How does a protein grip a surface where acidic and basic side chains sit among small polar groups, exposed backbone and scattered hydrophobic patches? Each polar group it buries gives up water and needs a new partner. Here that surface belongs to a GFA family protein from Enterobacteriaceae, and the binder is a nanobody. All structures and binding effects are computed rather than measured.

Target sequence: MDIKLSGGCLCGLIRFTAINPVSTHSCSCDKCQKHSGCQTAVWLEFHSADVEWTGEGGIPSLYRSSETSSRAFCPRCGSSMGAIDDAPVTALLSGAFDHNECLIFSPQSHSFQDMKPDWWRKIMPDTAS

Starting nanobody: QVQLQESGGGLVQAGGSLRLSCAASGSTSSIYRMGWYRQAPGKEREFVATIFRGGSADYADSVKGRFTISRDNAKNTVYLQMNSLKPEDTAVYYCAVIDLERYPSAGDPSYWGQGTQVTVSS

Computed backbone of the complex, before any changes:
Amino acid sequence: MDIKLSGGCLCGLIRFTAINPVSTHSCSCDKCQKHSGCQTAVWLEFHSADVEWTGEGGIPSLYRSSETSSRAFCPRCGSSMGAIDDAPVTALLSGAFDHNECLIFSPQSHSFQDMKPDWWRKIMPDTAS
Amino acid sequence: QVQLQESGGGLVQAGGSLRLSCAASGSTSSIYRMGWYRQAPGKEREFVATIFRGGSADYADSVKGRFTISRDNAKNTVYLQMNSLKPEDTAVYYCAVIDLERYPSAGDPSYWGQGTQVTVSS
Repeated sequence: MDIKLSGGCLCGLIRFTAINPVSTHSCSCDKCQKHSGCQTAVWLEFHSADVEWTGEGGIPSLYRSSETSSRAFCPRCGSSMGAIDDAPVTALLSGAFDHNECLIFSPQSHSFQDMKPDWWRKIMPDTAS
Repeated sequence: QVQLQESGGGLVQAGGSLRLSCAASGSTSSIYRMGWYRQAPGKEREFVATIFRGGSADYADSVKGRFTISRDNAKNTVYLQMNSLKPEDTAVYYCAVIDLERYPSAGDPSYWGQGTQVTVSS
């Protein structure tokens, strides 16, 4: 049974449903920070065919950020939505989901460990010893 | 660091076949996806095919049914079998990998190979 996830931007213009996430990871690289405005971003990845844009605004606005990928955002409120890859994968920011508390949203890995902010350990202490 | 070495490019007549290989070496334990991109003269680099560690694959519409991607996880090697080649397939073909430790989010491969030329004559 496929679990349908849903979400959208702050103002409601851009909405989506998505099924069958293929990866959940976090990242603190410079590009992810500039895109999200946060020092760490959490991404859920889907095959693009498994994401449907359901809001009044249709598909989000795109900024072509590389030869292979675009960054997606709401043109009305500016919310960062995700990244849409030519290798047809769509990554959506975990904060855009309506209900993001369950385990599927917990990152399985963190990319660019060397750019992880120093405060992270102090606020989110290591529970493994 | 991951190093990528492509091989198998060359000149072939339209309708022919080629098989590309790309071997990954170095710190390969976190490689999540491997794939192929191509760049024709005067054009932007475009996606061709990708394969996840578990074996599922995606293809660009322009190559579906003609190209097959596969991987040998023990050798960290990805292959692209190219059949029914057309002149518009002429390009430099680049191997790329997604390494979960160096992945800035969807669409930005972590490492690229140097490329191998494929030329399809009519």

Numbering runs sequentially along each chain, not by an antibody scheme. At the outset, the nanobody's CDR3 loop runs past target His25, Trp43, Ser111 and Phe112, while CDR2 meets target Val22 and His47. Every mutation is in the nanobody, and each mutant is built on and compared with the baseline, the best design so far.

In what direction, if any, would P104R/S105G move predicted binding? Upward, and this mutant becomes the baseline. In CDR3, Arg104 keeps proline's contact with target Phe112, reaches Cys29, forms a salt bridge with Asp30 and hydrogen-bonds through its backbone to Arg71. Gly105 trades serine's contacts with target Trp43 and Arg71 for a backbone bond to His25. The new charge pair plausibly helps, although the mutations are not tested separately.

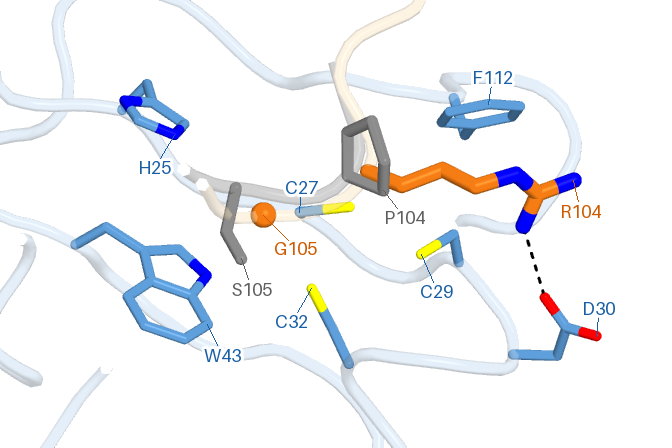
P104R/S105G near target Cys29, Asp30 and Phe112, with old side chains gray, new ones orange and target residues blue. The close-ups each come from a single predicted structure, whose polar contacts are dashed; the description keeps to bonds found in a majority of the models.

How is S56L/L100F/D108S predicted to fare against the baseline? It fares worse. In CDR2, Leu56 touches target His47 but cannot hydrogen-bond to it as serine does. In CDR3, Phe100 loses leucine's contact with target His25, and Ser108 gives up aspartate's salt bridge to Lys31 and bonds to Ser66 and Thr68. Any of these losses could contribute.

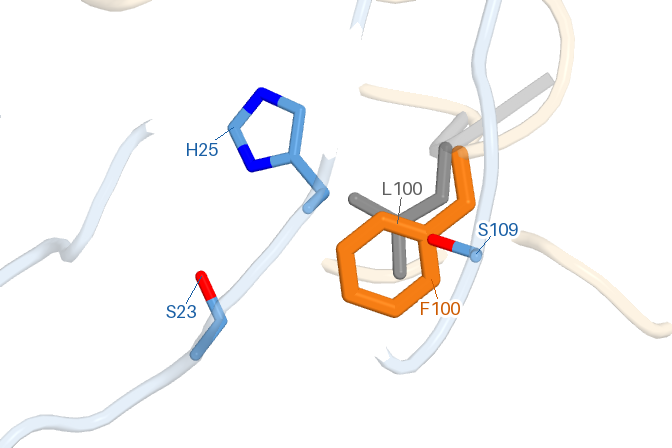
L100F beside target Ser23, His25 and Ser109.

Does L100Q/R102N/G105E/A106S tend to improve or spoil predicted binding? It spoils it badly. Gln100 shifts from target His25 to Ser109, the shorter Asn102 only grazes Phe112, and Ser106 loses alanine's contact with Trp43. Glu105 gains a salt bridge to target Lys31, but that apparently cannot offset the thinner packing along CDR3.

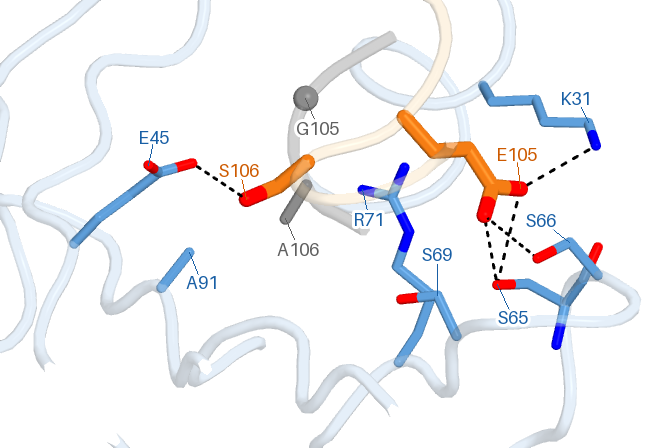
G105E/A106S near target Lys31, Ser65 and Ser69.

Which way would F52L/L100V shift predicted binding? Sharply downward. In the baseline, Phe52 of CDR2 rests against target Val22, His47 and Val89, and Leu100 against His25. Both replacements are smaller and may underfill their sites, but the mutant cannot be placed reliably on the target, so its contacts are unknown.

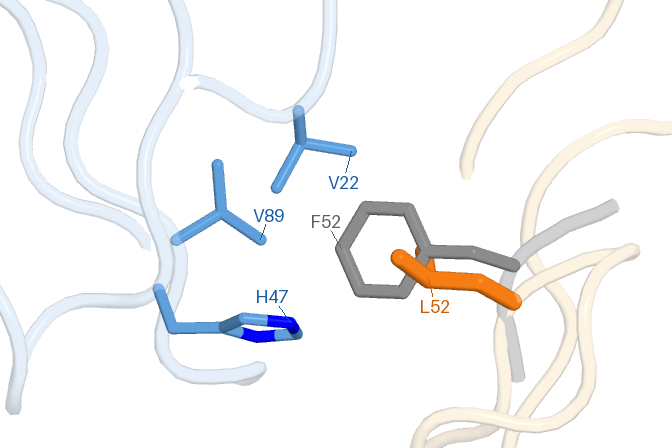
F52L with target Val22, His47 and Val89.

How does F52P/D58F/Y103W/G105L compare with the baseline? It is predicted to fare far worse. The mutations remove the Phe52 ring and the hydrogen bonds from Asp58 to target His47 and from Tyr103 to target Glu45, while adding bulk at 58, 103 and 105. Again no trustworthy complex emerges, so no single cause can be identified.

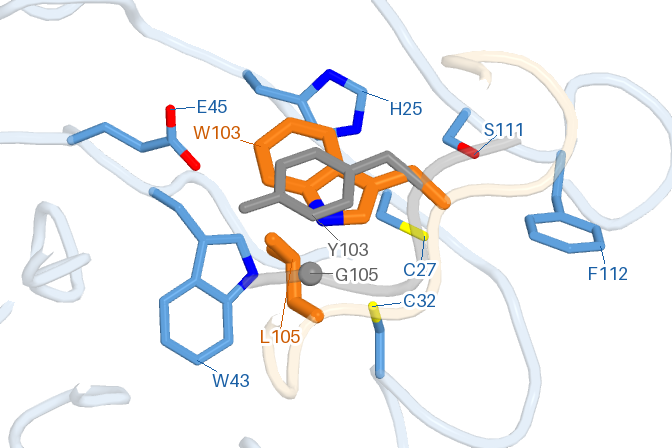
Y103W/G105L among target His25, Trp43 and Glu45.

Is D58G/Y103M/A106P/P109V expected to help or harm binding? It helps, and all of these mutations are carried forward. Pro106 keeps alanine's contact with target Trp43 and backbone bond to Ser69, and also reaches Ala83 and Ala91. Met103 stays against target His25 but loses Glu45, Gly58 lets go of His47, and Val109 touches Thr68 as proline does. Filling the hydrophobic hollow at 106, and perhaps stiffening the loop, may outweigh the lost hydrogen bonds.

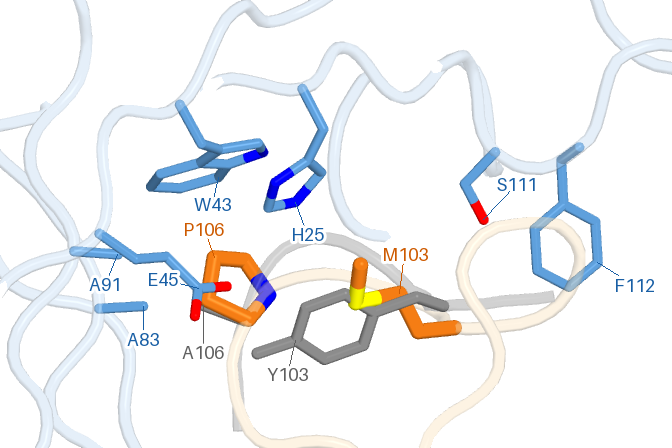
Y103M/A106P near target His25, Trp43, Ala83 and Ala91.

In what direction would Y59W/L100P move predicted binding? Steeply downward. In CDR2, Trp59 only brushes target Pro88, just like tyrosine. Pro100 still bonds through its backbone to target Ser111 but loses leucine's contact with Ser109, and neighboring Glu101 loses its bond to Ser111. Proline's constrained ring may distort this stretch of CDR3.

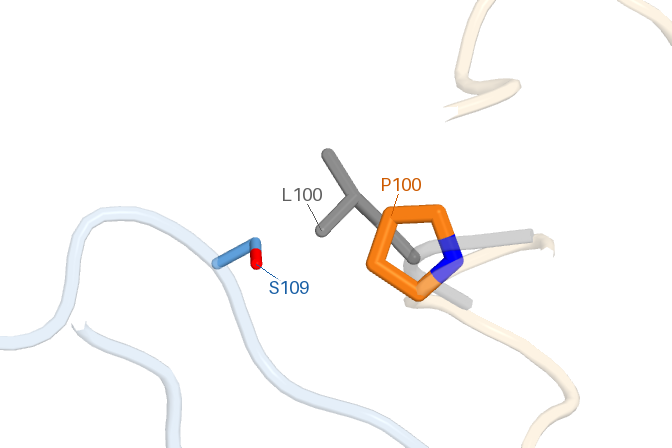
L100P beside target Ser109.

How is L100I/D108N/V109I expected to fare? It fares better and becomes the baseline. Ile100 touches target His25 as well as Ser109, Asn108 exchanges the salt bridge with Lys31 for a hydrogen bond to Ser66, and Ile109 eases away from Thr68. The nanobody's Tyr32 also gains a bond to target Ser23. Isoleucine's branched shape may fit position 100 more snugly, though the credit is shared.

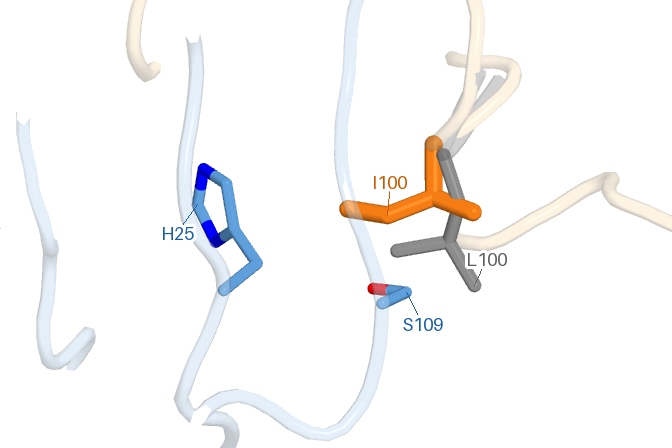
L100I with target His25 and Ser109.

Would R33A/P106F/G107R improve or spoil predicted binding? It spoils it severely. Ala33 in CDR1 abandons the salt bridge to target Asp85, which Arg107 takes over at the cost of glycine's backbone bond to Thr68. Phe106 occupies the hollow by target Trp43 but loses the backbone bond to Ser69. The larger side chains may push the loop out of position.

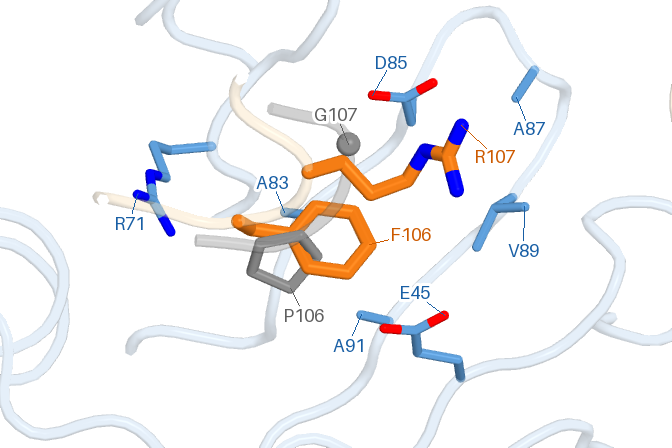
P106F/G107R near target Ala83, Asp85, Val89 and Ala91.

Where would E101L/G105D take predicted binding? Far downward. Leu101 keeps glutamate's backbone bonds to target Ser111 and Phe112. Asp105, replacing a glycine that makes only slight contact, bonds to target Ser65 and Ser69 and pairs with Arg71, but the nanobody's Arg104 loses its bond to Arg71 and Asn108 its bond to Ser66. The new polar contacts may simply displace established ones while burying a charge.

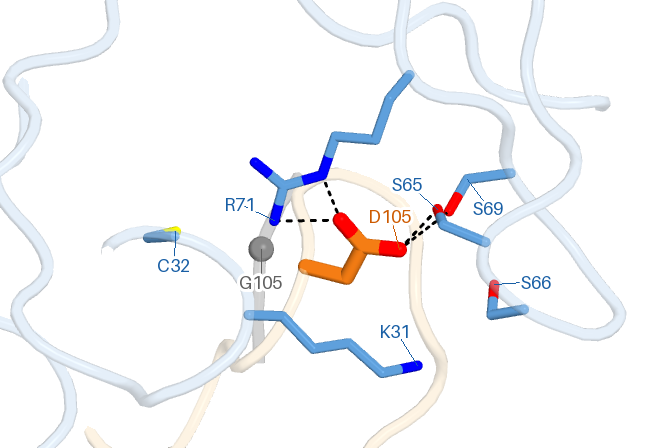
G105D among target Lys31, Ser65, Ser69 and Arg71.

How does G58M/Y59I/R104H/G107H fare against the baseline? Far worse, by prediction. Met58 gains contact with target His47 and Val89, and His107 with the patch around Ala83, while Ile59 drifts from Pro88. His104 keeps only target Phe112, losing the Asp30 salt bridge, and backbone bonds to Thr68, Ser69 and Arg71 disappear. Extra packing seems a poor exchange for these anchors.

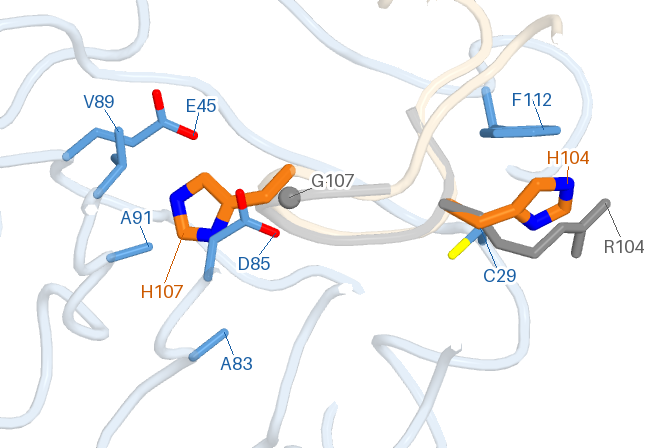
R104H/G107H near target Ala83, Asp85, Val89 and Phe112.

Does F52L/R102N/R104W/G105Y tend to strengthen or weaken predicted binding? It weakens it greatly. Leu52 retains only target Val22, and replacing the arginines removes the salt bridges to Asp114 and Asp30. Trp104 turns toward target His25 and Trp43, while Tyr105 takes up Cys29 and Phe112. These aromatic contacts apparently do not make up for what is lost.

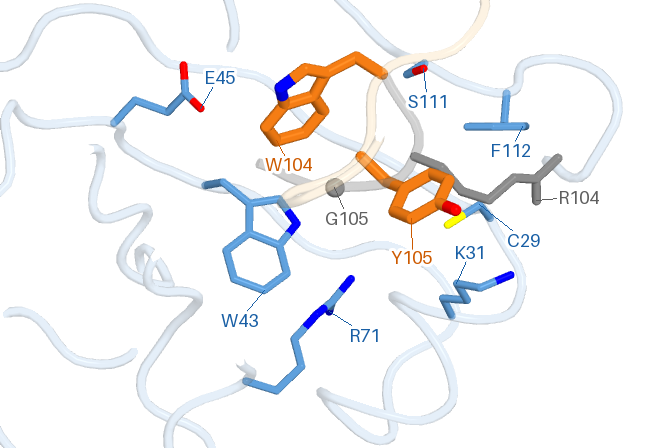
R104W/G105Y near target Cys29, Trp43 and Phe112, with the old binder laid onto the new pose.

In what direction would R33K/Y59F/I100K move predicted binding? Strongly downward. Lys33 preserves the salt bridge to target Asp85, and Phe59 remains at the fringe of Pro88. Lys100 loses isoleucine's fit against target His25 and Ser109, making it the likeliest cause, although the others are not excluded.

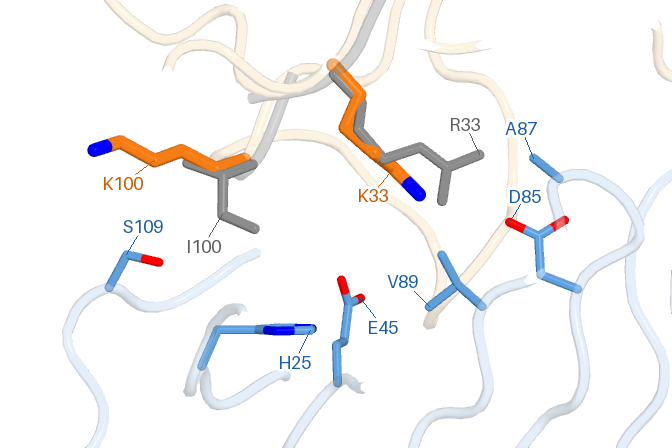
R33K/I100K near target His25, Asp85 and Ser109.

How is E101F/N108Y predicted to fare? It fares far worse. Phe101 keeps the same backbone bonds, Tyr108 leans on target Ser66 without asparagine's hydrogen bond, and Ile100 slips off target His25. These modest changes do not fully explain so large a drop.

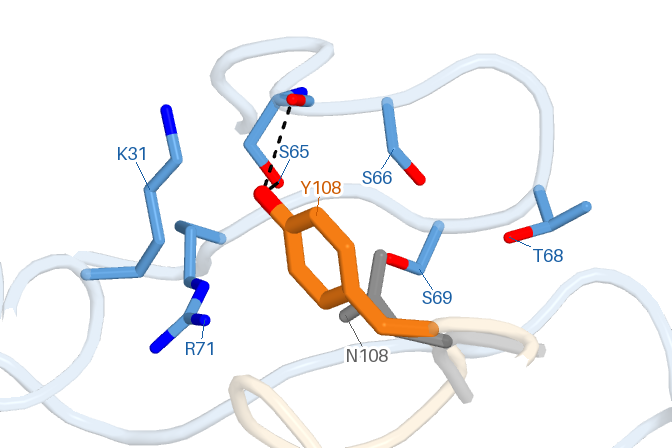
N108Y near target Lys31, Ser66 and Thr68.

Is G58L/R104E expected to improve or spoil binding? It tends to spoil it. Glu104 keeps arginine's contacts with target Cys29 and Phe112 and pairs with Lys31, but brings a negative charge close to Asp30. Leu58 settles against target His47, which loses its contacts with the nanobody's Phe52 and Ser56. Repulsion and crowding are both plausible causes.

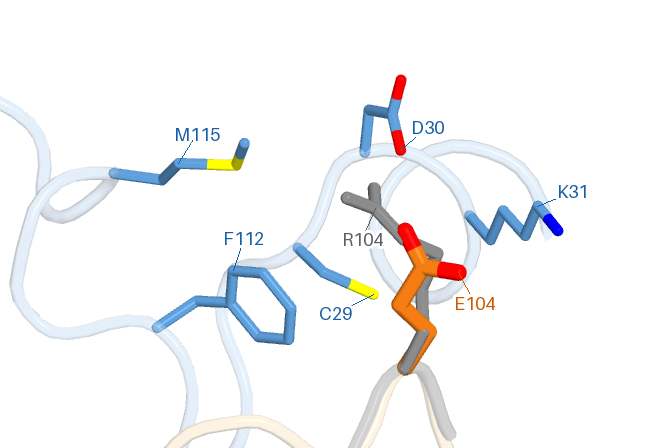
R104E beside target Asp30, Lys31 and Phe112.

Which way would I100L/N108D move predicted binding? Downward. This reverses two earlier mutations while keeping Ile109. Leu100 loses target His25 and the nanobody's Tyr32 loses its bond to Ser23, while Asp108 regains the Lys31 salt bridge and still bonds to Ser66. The result supports Ile100 and Asn108 as a pair, and suggests that an added salt bridge need not be a net gain.

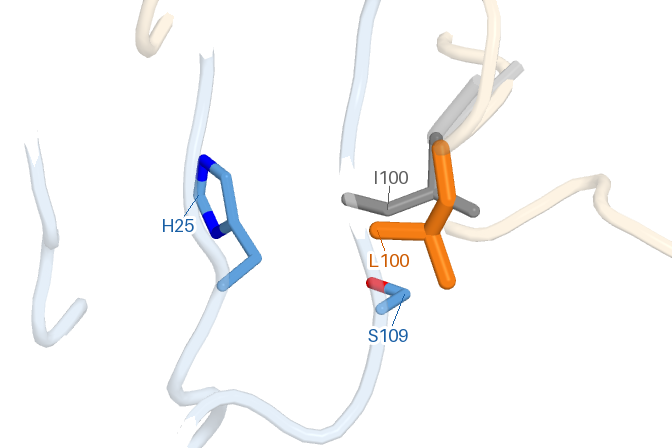
I100L with target His25 and Ser109.

The best design overall carries D58G/L100I/Y103M/P104R/S105G/A106P/D108N/P109I. It is predicted to bind far better than the starting nanobody, and its interface is modelled with confidence.

Final nanobody: QVQLQESGGGLVQAGGSLRLSCAASGSTSSIYRMGWYRQAPGKEREFVATIFRGGSAGYADSVKGRFTISRDNAKNTVYLQMNSLKPEDTAVYYCAVIDIERMRGPGNISYWGQGTQVTVSS

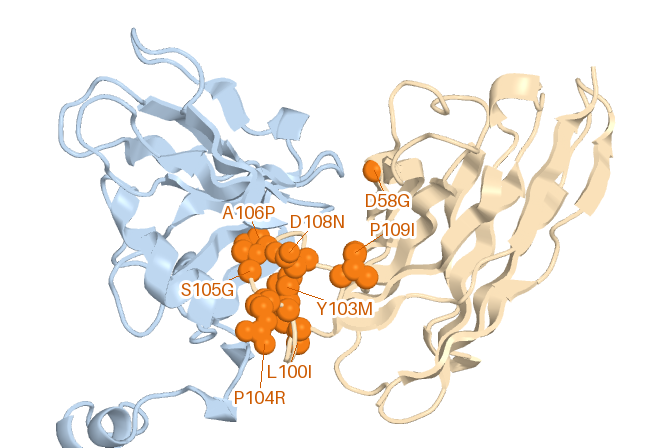
The final complex, with the target pale blue, the nanobody pale orange and side chains that differ from the start as orange spheres.

What does this target want from a binder? The predictions favor a CDR3 that hydrogen-bonds through its backbone to target Thr68, Ser69, Arg71, Ser111 and Phe112, with well-fitted nonpolar side chains: Ile100 and Met103 against target His25, and Pro106 in the hollow of Trp43, Ala83 and Ala91. They favor arginines at 33, 102 and 104, facing target Asp85, Asp114 and Asp30, and a neutral amide at 108 for target Ser66. Outside CDR3, the aromatic Phe52 covers target Val22, His47 and Val89, Ser56 bonds to His47, and the framework's Phe47 and Arg45 meet target Pro88 and Glu67.

The predictions disfavor replacing the glycines at 58, 105 and 107 with larger residues, shrinking Phe52, putting a proline or a charge at 100, and placing an acid at 104. Because every mutant combines mutations, these preferences are inferences, but together they suggest that new contacts seldom pay when they dislodge the loop's existing ones.